The target is a DUF1659 domain-containing protein from Alkalibacillus, and the sequence used here may represent one domain of it. The binder, a nanobody (VHH), sits on a site made up of a helical surface and the neighbouring strand and loop.

Target sequence: MAQKIDSQLQLIYQTGVDGEGNSVFKTQRYNNVKPEATNDQVMTVAQALSNLCDHALSEAVRQDDTLLVGDQN

Starting nanobody sequence: QVQLQESGGGLVQAGGSLRLSCAASGNIDSILFMGWYRQAPGKEREFVAGIADDKTGYADSVKGRFTISRDNAKNTVYLQMNSLKPEDTAVYYCAAIDYRTLLIYWGQGTQVTVSS

Modelled complex:
Amino acid sequence: MAQKIDSQLQLIYQTGVDGEGNSVFKTQRYNNVKPEATNDQVMTVAQALSNLCDHALSEAVRQDDTLLVGDQN
Amino acid sequence: QVQLQESGGGLVQAGGSLRLSCAASGNIDSILFMGWYRQAPGKEREFVAGIADDKTGYADSVKGRFTISRDNAKNTVYLQMNSLKPEDTAVYYCAAIDYRTLLIYWGQGTQVTVSS
Repeated sequence: MAQKIDSQLQLIYQTGVDGEGNSVFKTQRYNNVKPEATNDQVMTVAQALSNLCDHALSEAVRQDDTLLVGDQN
Repeated sequence: QVQLQESGGGLVQAGGSLRLSCAASGNIDSILFMGWYRQAPGKEREFVAGIADDKTGYADSVKGRFTISRDNAKNTVYLQMNSLKPEDTAVYYCAAIDYRTLLIYWGQGTQVTVSS
């Protein structure tokens, strides 16, 4: 059965606008987040970390790795 | 498990200074963020200052007056609070964030009272 086995937290900041008027973004990634972390915990951490960045936080994204085949170990 | 031990609060006259300390112990290898929040009576808890790696951040209301620093050898963060105002009166909480579990650990809080 499917089982979430790892998560990555991505904080996406808008860092500026290019010469054509398009928004420019930078992504800060945090690997090895435990899969049982809740979305509320992710949001709280994202907000805390965004207080340390000069750029506005555009998005916080949770990317999960899910095991589709295998025994629960 | 992470334990946070706060110290340094108290009563001070406006214009005075205090230095808060927060020592972290336990399983601290994954602690990314340490910082200070405060809660005045009848208000929401608000961010004051934080540090992660070599980045620091401050609430607008304390910029230029408060300085956060970290002693990695002691796993301790400090909040130097200068030019204190009555509106700085609050319970100050140390917070630490484990980046792997995304758990937030809070200290017990230390009272800072600034009299006019």

All structures and binding outcomes described here are computed rather than measured.

In the starting model, the nanobody's CDR1 places Leu32 against target Tyr30 and Leu49, and Phe33 against the helical residues Ala48, Leu49 and Leu52. Framework Phe47 meets target Asn51. From CDR3, Ile97 rests on target Val45 and Ile104 on Thr44, while Leu102 lies among target Val33, Ala37, Gln41, Val42 and Val45. Lys34, in the target loop, touches binder Thr101 and shares a backbone hydrogen bond with binder Arg100.

Step 1 introduces F33W+I104M, and predicted binding to the target is improved. Trp33 keeps the contacts with target Ala48, Leu49 and Leu52 and adds a hydrogen bond to the Ala48 backbone, which an indole NH can donate and a phenyl ring cannot. Met104 takes over the contact with target Thr44. Elsewhere, binder Ile97 reaches target Leu49, Leu103 reaches Lys34, Leu102 trades Ala37 and Gln41 for Tyr30, and Arg100 loses its backbone bond. Neither mutation can be credited alone, and both enter the running best.

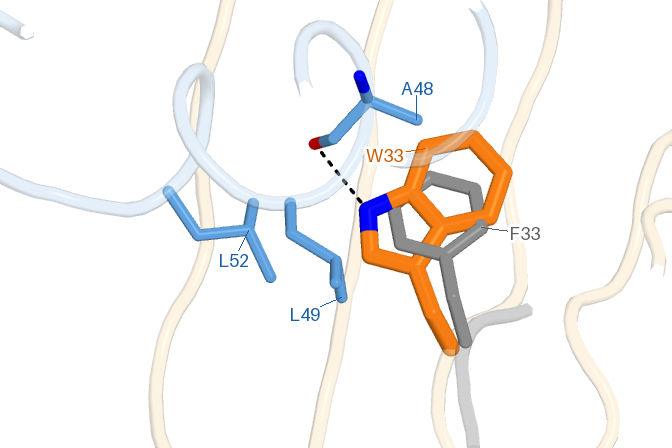
F33W is shown with target Ala48, Leu49 and Leu52, with the old side chain in gray, the new one in orange and target residues in blue. Dashes in these pictures mark polar contacts in a single prediction; some don't hold up in repeat predictions, and the text doesn't count them.

For M104N in step 2, the prediction is that binding is sharply down. Met104 lies against Thr44 of the target helix, whereas the asparagine variant cannot be placed reliably on the target. A shorter, polar side chain probably covers this part of the helix poorly. Met104 stays.

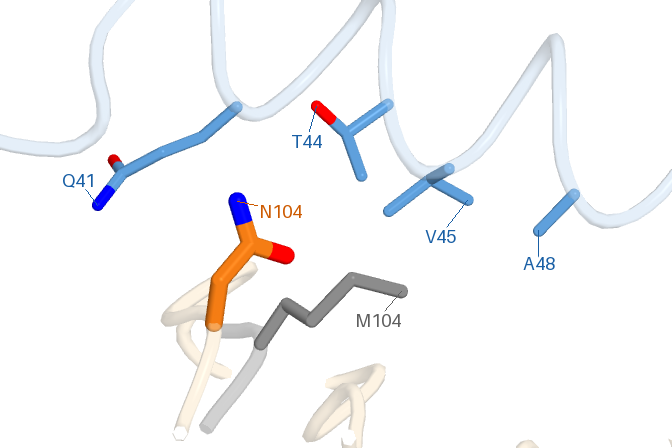
M104N is shown with target Gln41, Thr44, Val45 and Ala48.

The change in step 3 is M104L, and the binder's modelled hold on the target is looser. No dependable pose emerges, so the fate of the contact with target Thr44 is unknown. Leucine is also nonpolar, which suggests that methionine's length and unbranched, flexible chain matter as well. The mutation is dropped.

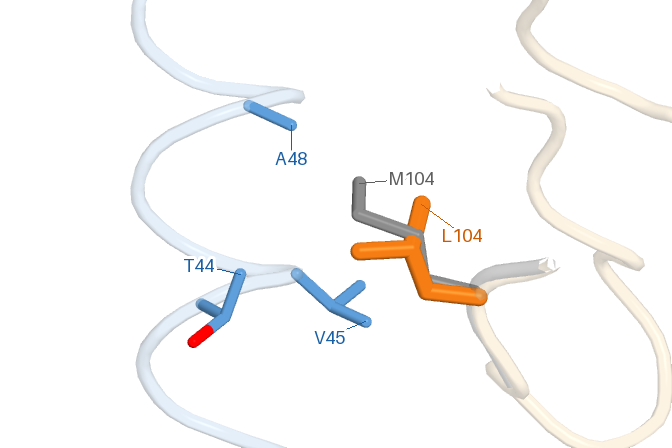
M104L appears beside target Thr44, Val45 and Ala48.

Under T101S+L102R, in step 4, predicted binding is severely impaired. In the running best, Thr101 touches target Lys34 and bonds to its backbone, and Leu102 sits against target Tyr30, Val33 and Val45. The variant has no trustworthy pose. Placing a charge in that nonpolar patch is a plausible cause, but the serine's share cannot be separated out. Neither mutation is kept.

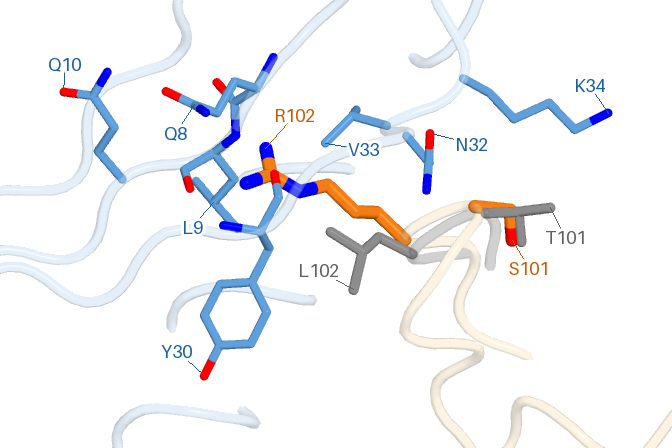
T101S+L102R is laid onto the earlier design's pose, near target residues including Tyr30, Asn32, Val33 and Lys34.

The call for I97L in step 5 is that computed binding is down. Ile97 contacts target Val45 and Leu49, while the leucine variant's placement is uncertain. The two side chains are isomers, so the fit against the helix seems to depend on where the chain branches. Ile97 remains.

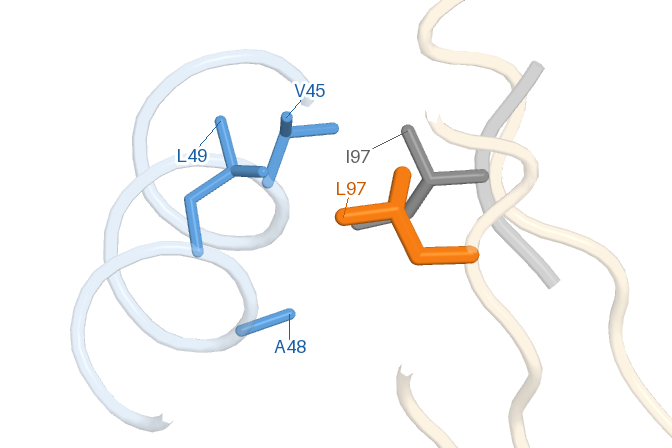
I97L is shown with target Val45, Ala48 and Leu49.

Step 6 makes the change L102N, and the expected hold on the target is looser. Leucine's contacts with target Tyr30, Val33 and Val45 give way to a model too uncertain to interpret. Asparagine is close to leucine in size, but its amide is probably a poor match for aromatic and aliphatic neighbours. The running best is unchanged.

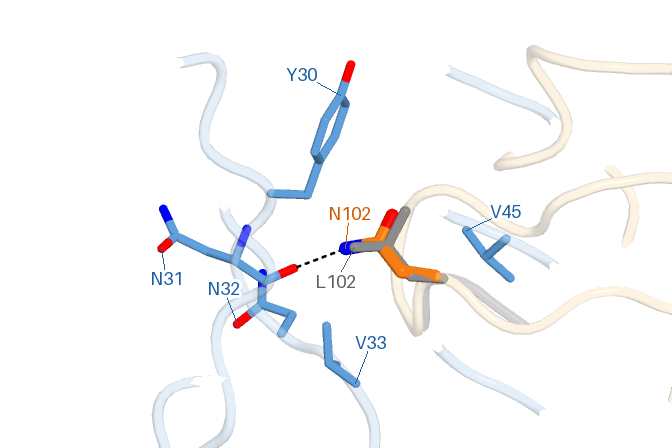
L102N appears among target Tyr30, Asn31, Asn32, Val33 and Val45.

Predicted binding under G57A, in step 7, is preserved. Gly57 in CDR2 only grazes target Asn51 and Leu52. The added methyl group settles against both, but binder Trp33 loses its hydrogen bond to target Ala48. The gain and the loss may offset each other, and glycine is retained.

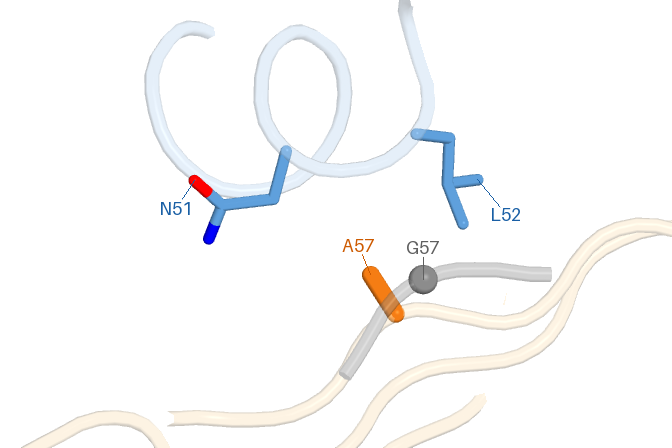
G57A is shown with target Asn51 and Leu52.

For I97V+L103A in step 8, modelled binding is down. Both mutations trim CDR3 side chains that touch the target, Ile97 at Val45 and Leu49 and Leu103 at Lys34, and the variant finds no reliable placement. Lost nonpolar surface is a likely explanation, although either mutation could be responsible. Both are discarded.

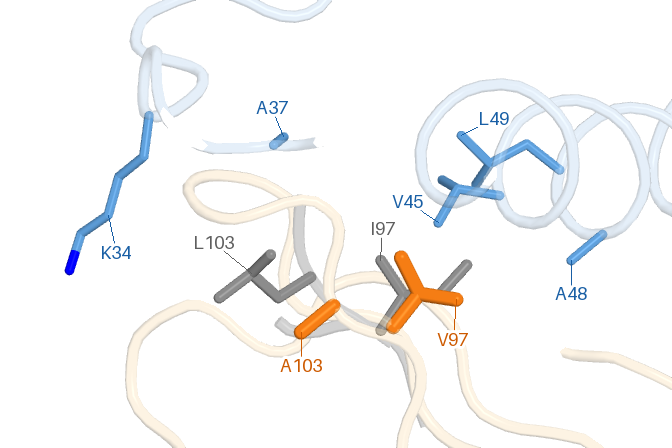
I97V+L103A is shown with target Lys34, Ala37, Val45, Ala48 and Leu49.

Step 9 brings G57R, and the predicted hold is much looser. Glycine lies just within reach of target Asn51 and Leu52, and with arginine the complex is no longer modelled with confidence. Since alanine is tolerated, the position appears to accept a small group but not a long, charged one. Gly57 stays.

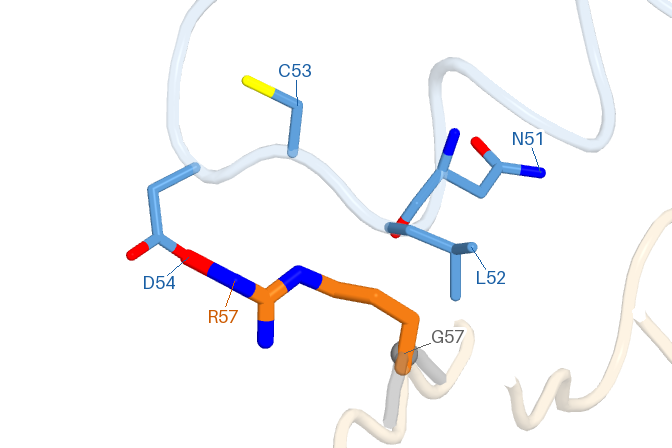
G57R appears beside target Asn51, Leu52, Cys53 and Asp54.

Under L102P, in step 10, computed binding is impaired. No convincing pose replaces the one in which leucine meets target Tyr30, Val33 and Val45. Proline has less reach and restricts the backbone, so it may leave this patch uncovered or distort CDR3. It is not carried forward.

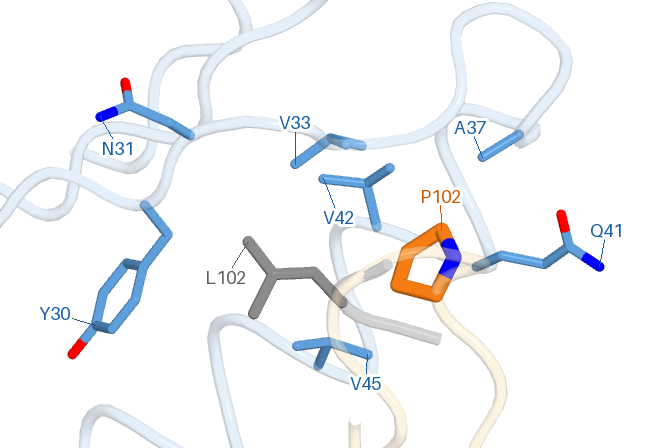
L102P is shown with target residues including Tyr30, Val33, Ala37 and Val45.

The call for T101D in step 11 is that predicted binding is up. Asp101 keeps the backbone-to-backbone hydrogen bond with target Lys34 but gives up threonine's packing against that residue, so the contacts alone do not explain the gain. Attraction between the carboxylate and the nearby lysine is possible, although no salt bridge is seen. T101D joins the running best.

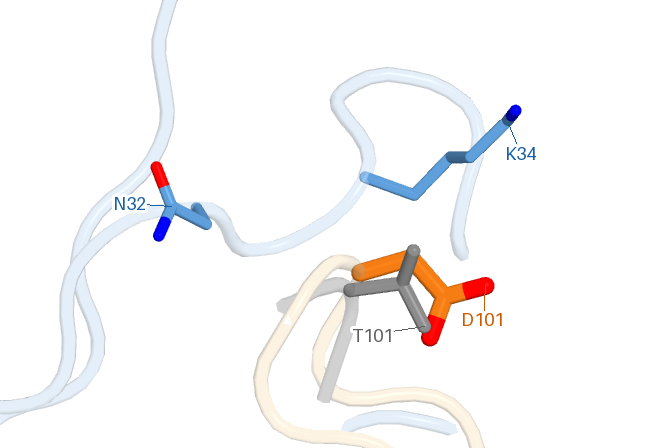
T101D is shown with target Asn32 and Lys34.

The change in step 12 is D101H, and the modelled hold is far looser. Histidine leans on target Lys34, but the backbone hydrogen bond made by Asp101 is gone. A bulkier side chain without the negative charge may sit less well beside the lysine. Asp101 is retained.

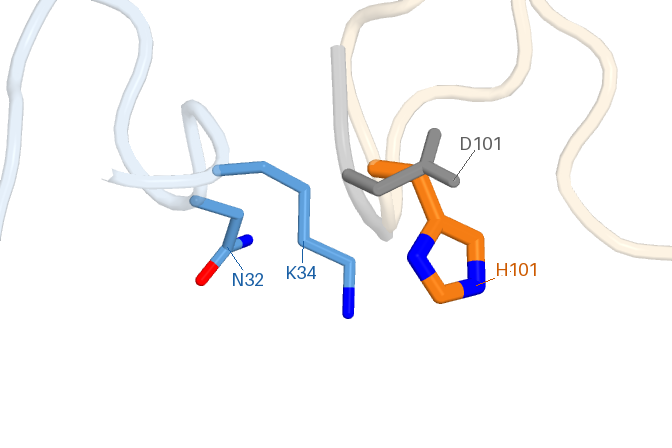
D101H appears beside target Asn32 and Lys34.

Predicted binding under Y99S, in step 13, is improved. Both tyrosine and serine at this CDR3 position make only marginal contact with target Asn31 and Asn32, so the interface offers no direct explanation. A smaller residue might let the binder loop settle more easily. Y99S is carried forward.

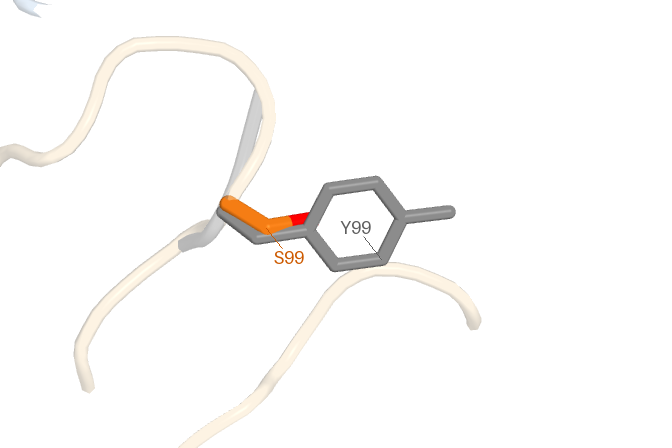
Y99S is shown in close-up, with no target residue near enough to be drawn.

For R100Q in step 14, computed binding is flat. Arg100 now only brushes target Asn32, and glutamine does the same. The positive charge seems to contribute little at this edge of the interface, and the running best keeps arginine.

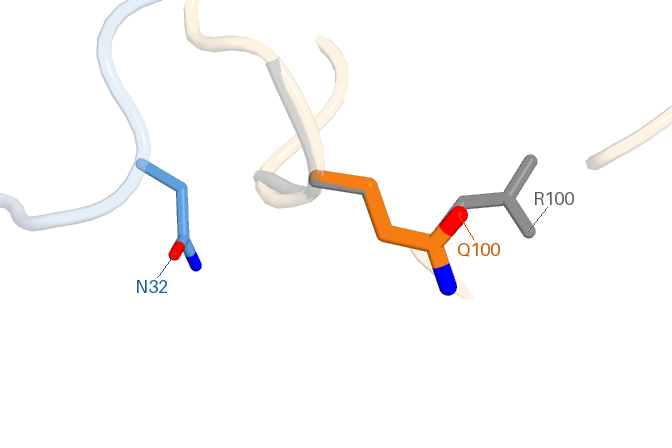
R100Q is shown with target Asn32.

Step 15 makes the change D101Y, and the expected hold is much looser. Tyr101 retains the backbone bond to target Lys34, while binder Trp33 loses its bond to target Ala48. That loss carries no net penalty in step 7, so it is unlikely to be the whole cause. Taken with histidine, the result suggests that a bulky ring, the missing negative charge or both are costly here. Asp101 stays.

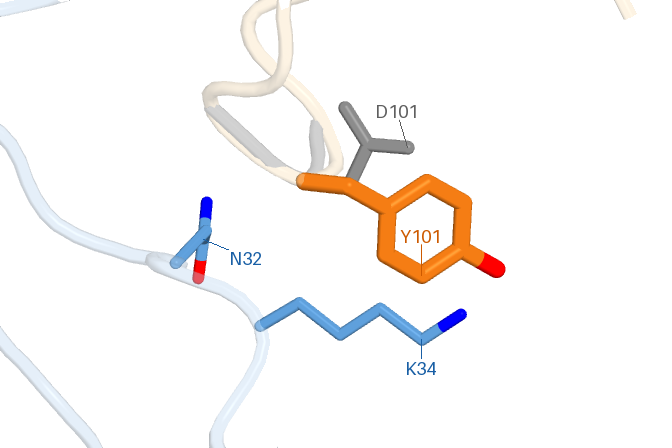
D101Y is shown with target Asn32 and Lys34.

Under L102M, in step 16, modelled binding is improved. At this stage Leu102 contacts target Tyr30 and Val33, and methionine has the same partners. The gain therefore involves no new partner, but a flexible, nonpolar chain may fit the patch more closely. This reading agrees with the poorer predictions for polar asparagine and rigid proline. Met102 enters the running best.

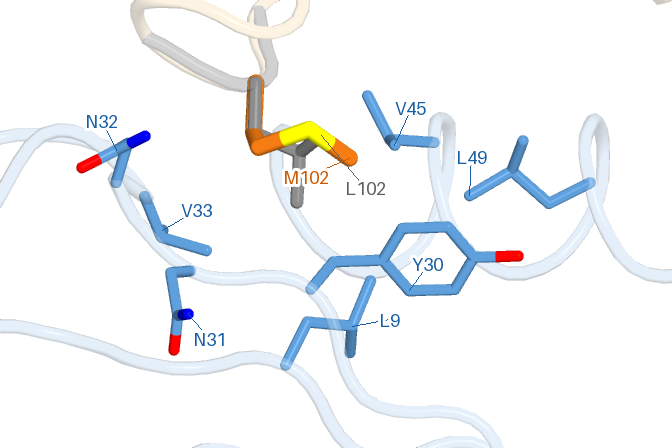
L102M appears among target residues including Tyr30, Val33, Val45 and Leu49.

The call for I51E+G57S in step 17 is that predicted binding is flat. Binder position 51 in CDR2 hardly reaches target Leu52 as either isoleucine or glutamate. Ser57 turns glycine's faint contact into packing against target Asn51 and Leu52 and a hydrogen bond to the Asn51 backbone. As with G57A, however, binder Trp33 loses its bond to target Ala48, which may cancel the benefit. The pair is not adopted.

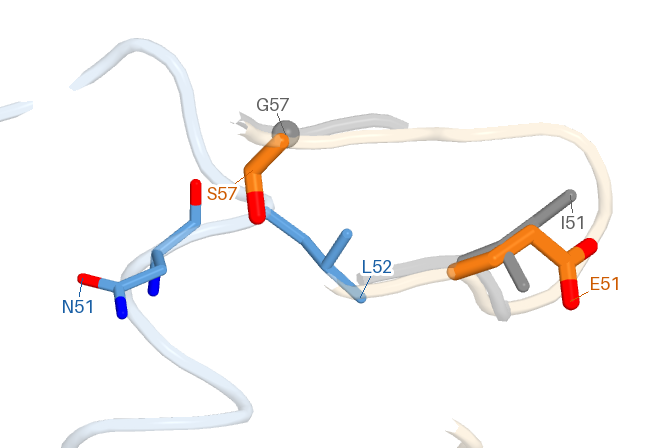
I51E+G57S is shown with target Asn51 and Leu52.

Step 18 brings R100S, and the computed hold is neither tighter nor looser. Serine, like arginine, only skims target Asn32. Together with the glutamine result, this suggests that neither length nor charge matters much here. Arg100 remains.

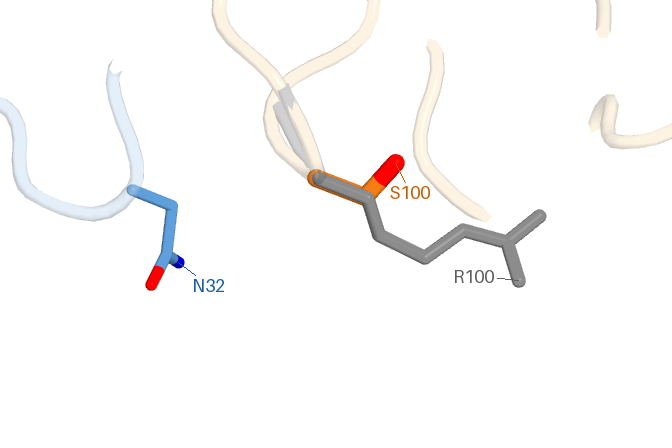
R100S appears beside target Asn32.

Predicted binding under I97G, in step 19, is severely impaired. Glycine gives up the packing against target Val45 and Leu49, makes no consistent contact of its own, and the nanobody shifts. Binder Leu32 picks up target Tyr30 and Leu49, and binder Lys55 bonds to target Gln28, but Asp101 and Leu103 lose their contacts with target Lys34 and Met102 leaves Tyr30. Ile97 thus appears to position much of CDR3, and it is kept.

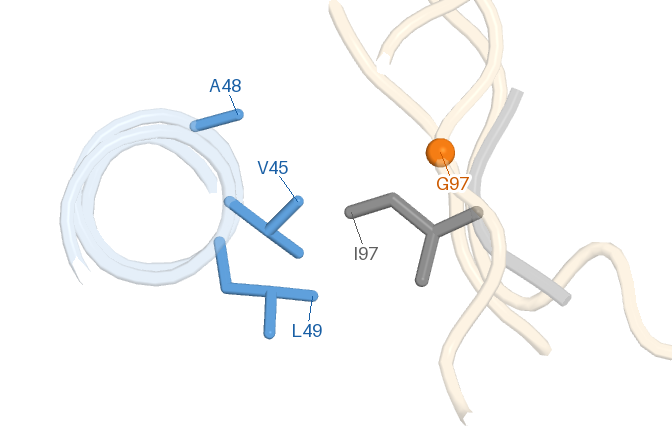
I97G is shown with target Val45, Ala48 and Leu49.

The best design overall is the one reached in step 16, which carries F33W+Y99S+T101D+L102M+I104M. Its predicted binding is far better than that of the starting nanobody, and its interface is modelled with confidence.

Final nanobody sequence: QVQLQESGGGLVQAGGSLRLSCAASGNIDSILWMGWYRQAPGKEREFVAGIADDKTGYADSVKGRFTISRDNAKNTVYLQMNSLKPEDTAVYYCAAIDSRDMLMYWGQGTQVTVSS

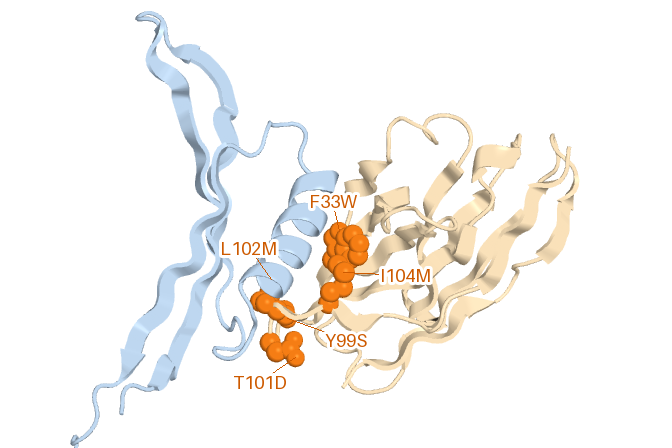
The whole final complex is shown with the target in pale blue, the binder in pale orange and the side chains that differ from the start as orange spheres.

The predictions favor a binder that covers the target helix with well-fitted nonpolar side chains. Trp33 lies over target Ala48, Leu49 and Leu52, although its benefit is seen only together with I104M, and Phe47 meets target Asn51. Isoleucine is preferred to leucine or glycine at binder position 97, against target Val45 and Leu49. Methionine is preferred to leucine or asparagine at position 104, against target Thr44.

Along the target's strand and loop, the models favor flexible, nonpolar Met102 against Tyr30 and Val33, and small, acidic Asp101 bonded through its backbone to Lys34, with binder Leu103 alongside. Serine is preferred to tyrosine at binder position 99, position 100 tolerates glutamine or serine, and position 57 accepts small residues. The changes to avoid, by these predictions, are shortening or rebranching Ile97, short polar side chains at 102 or 104, proline and probably arginine at 102, aromatic rings at 101, and a long, charged residue at 57.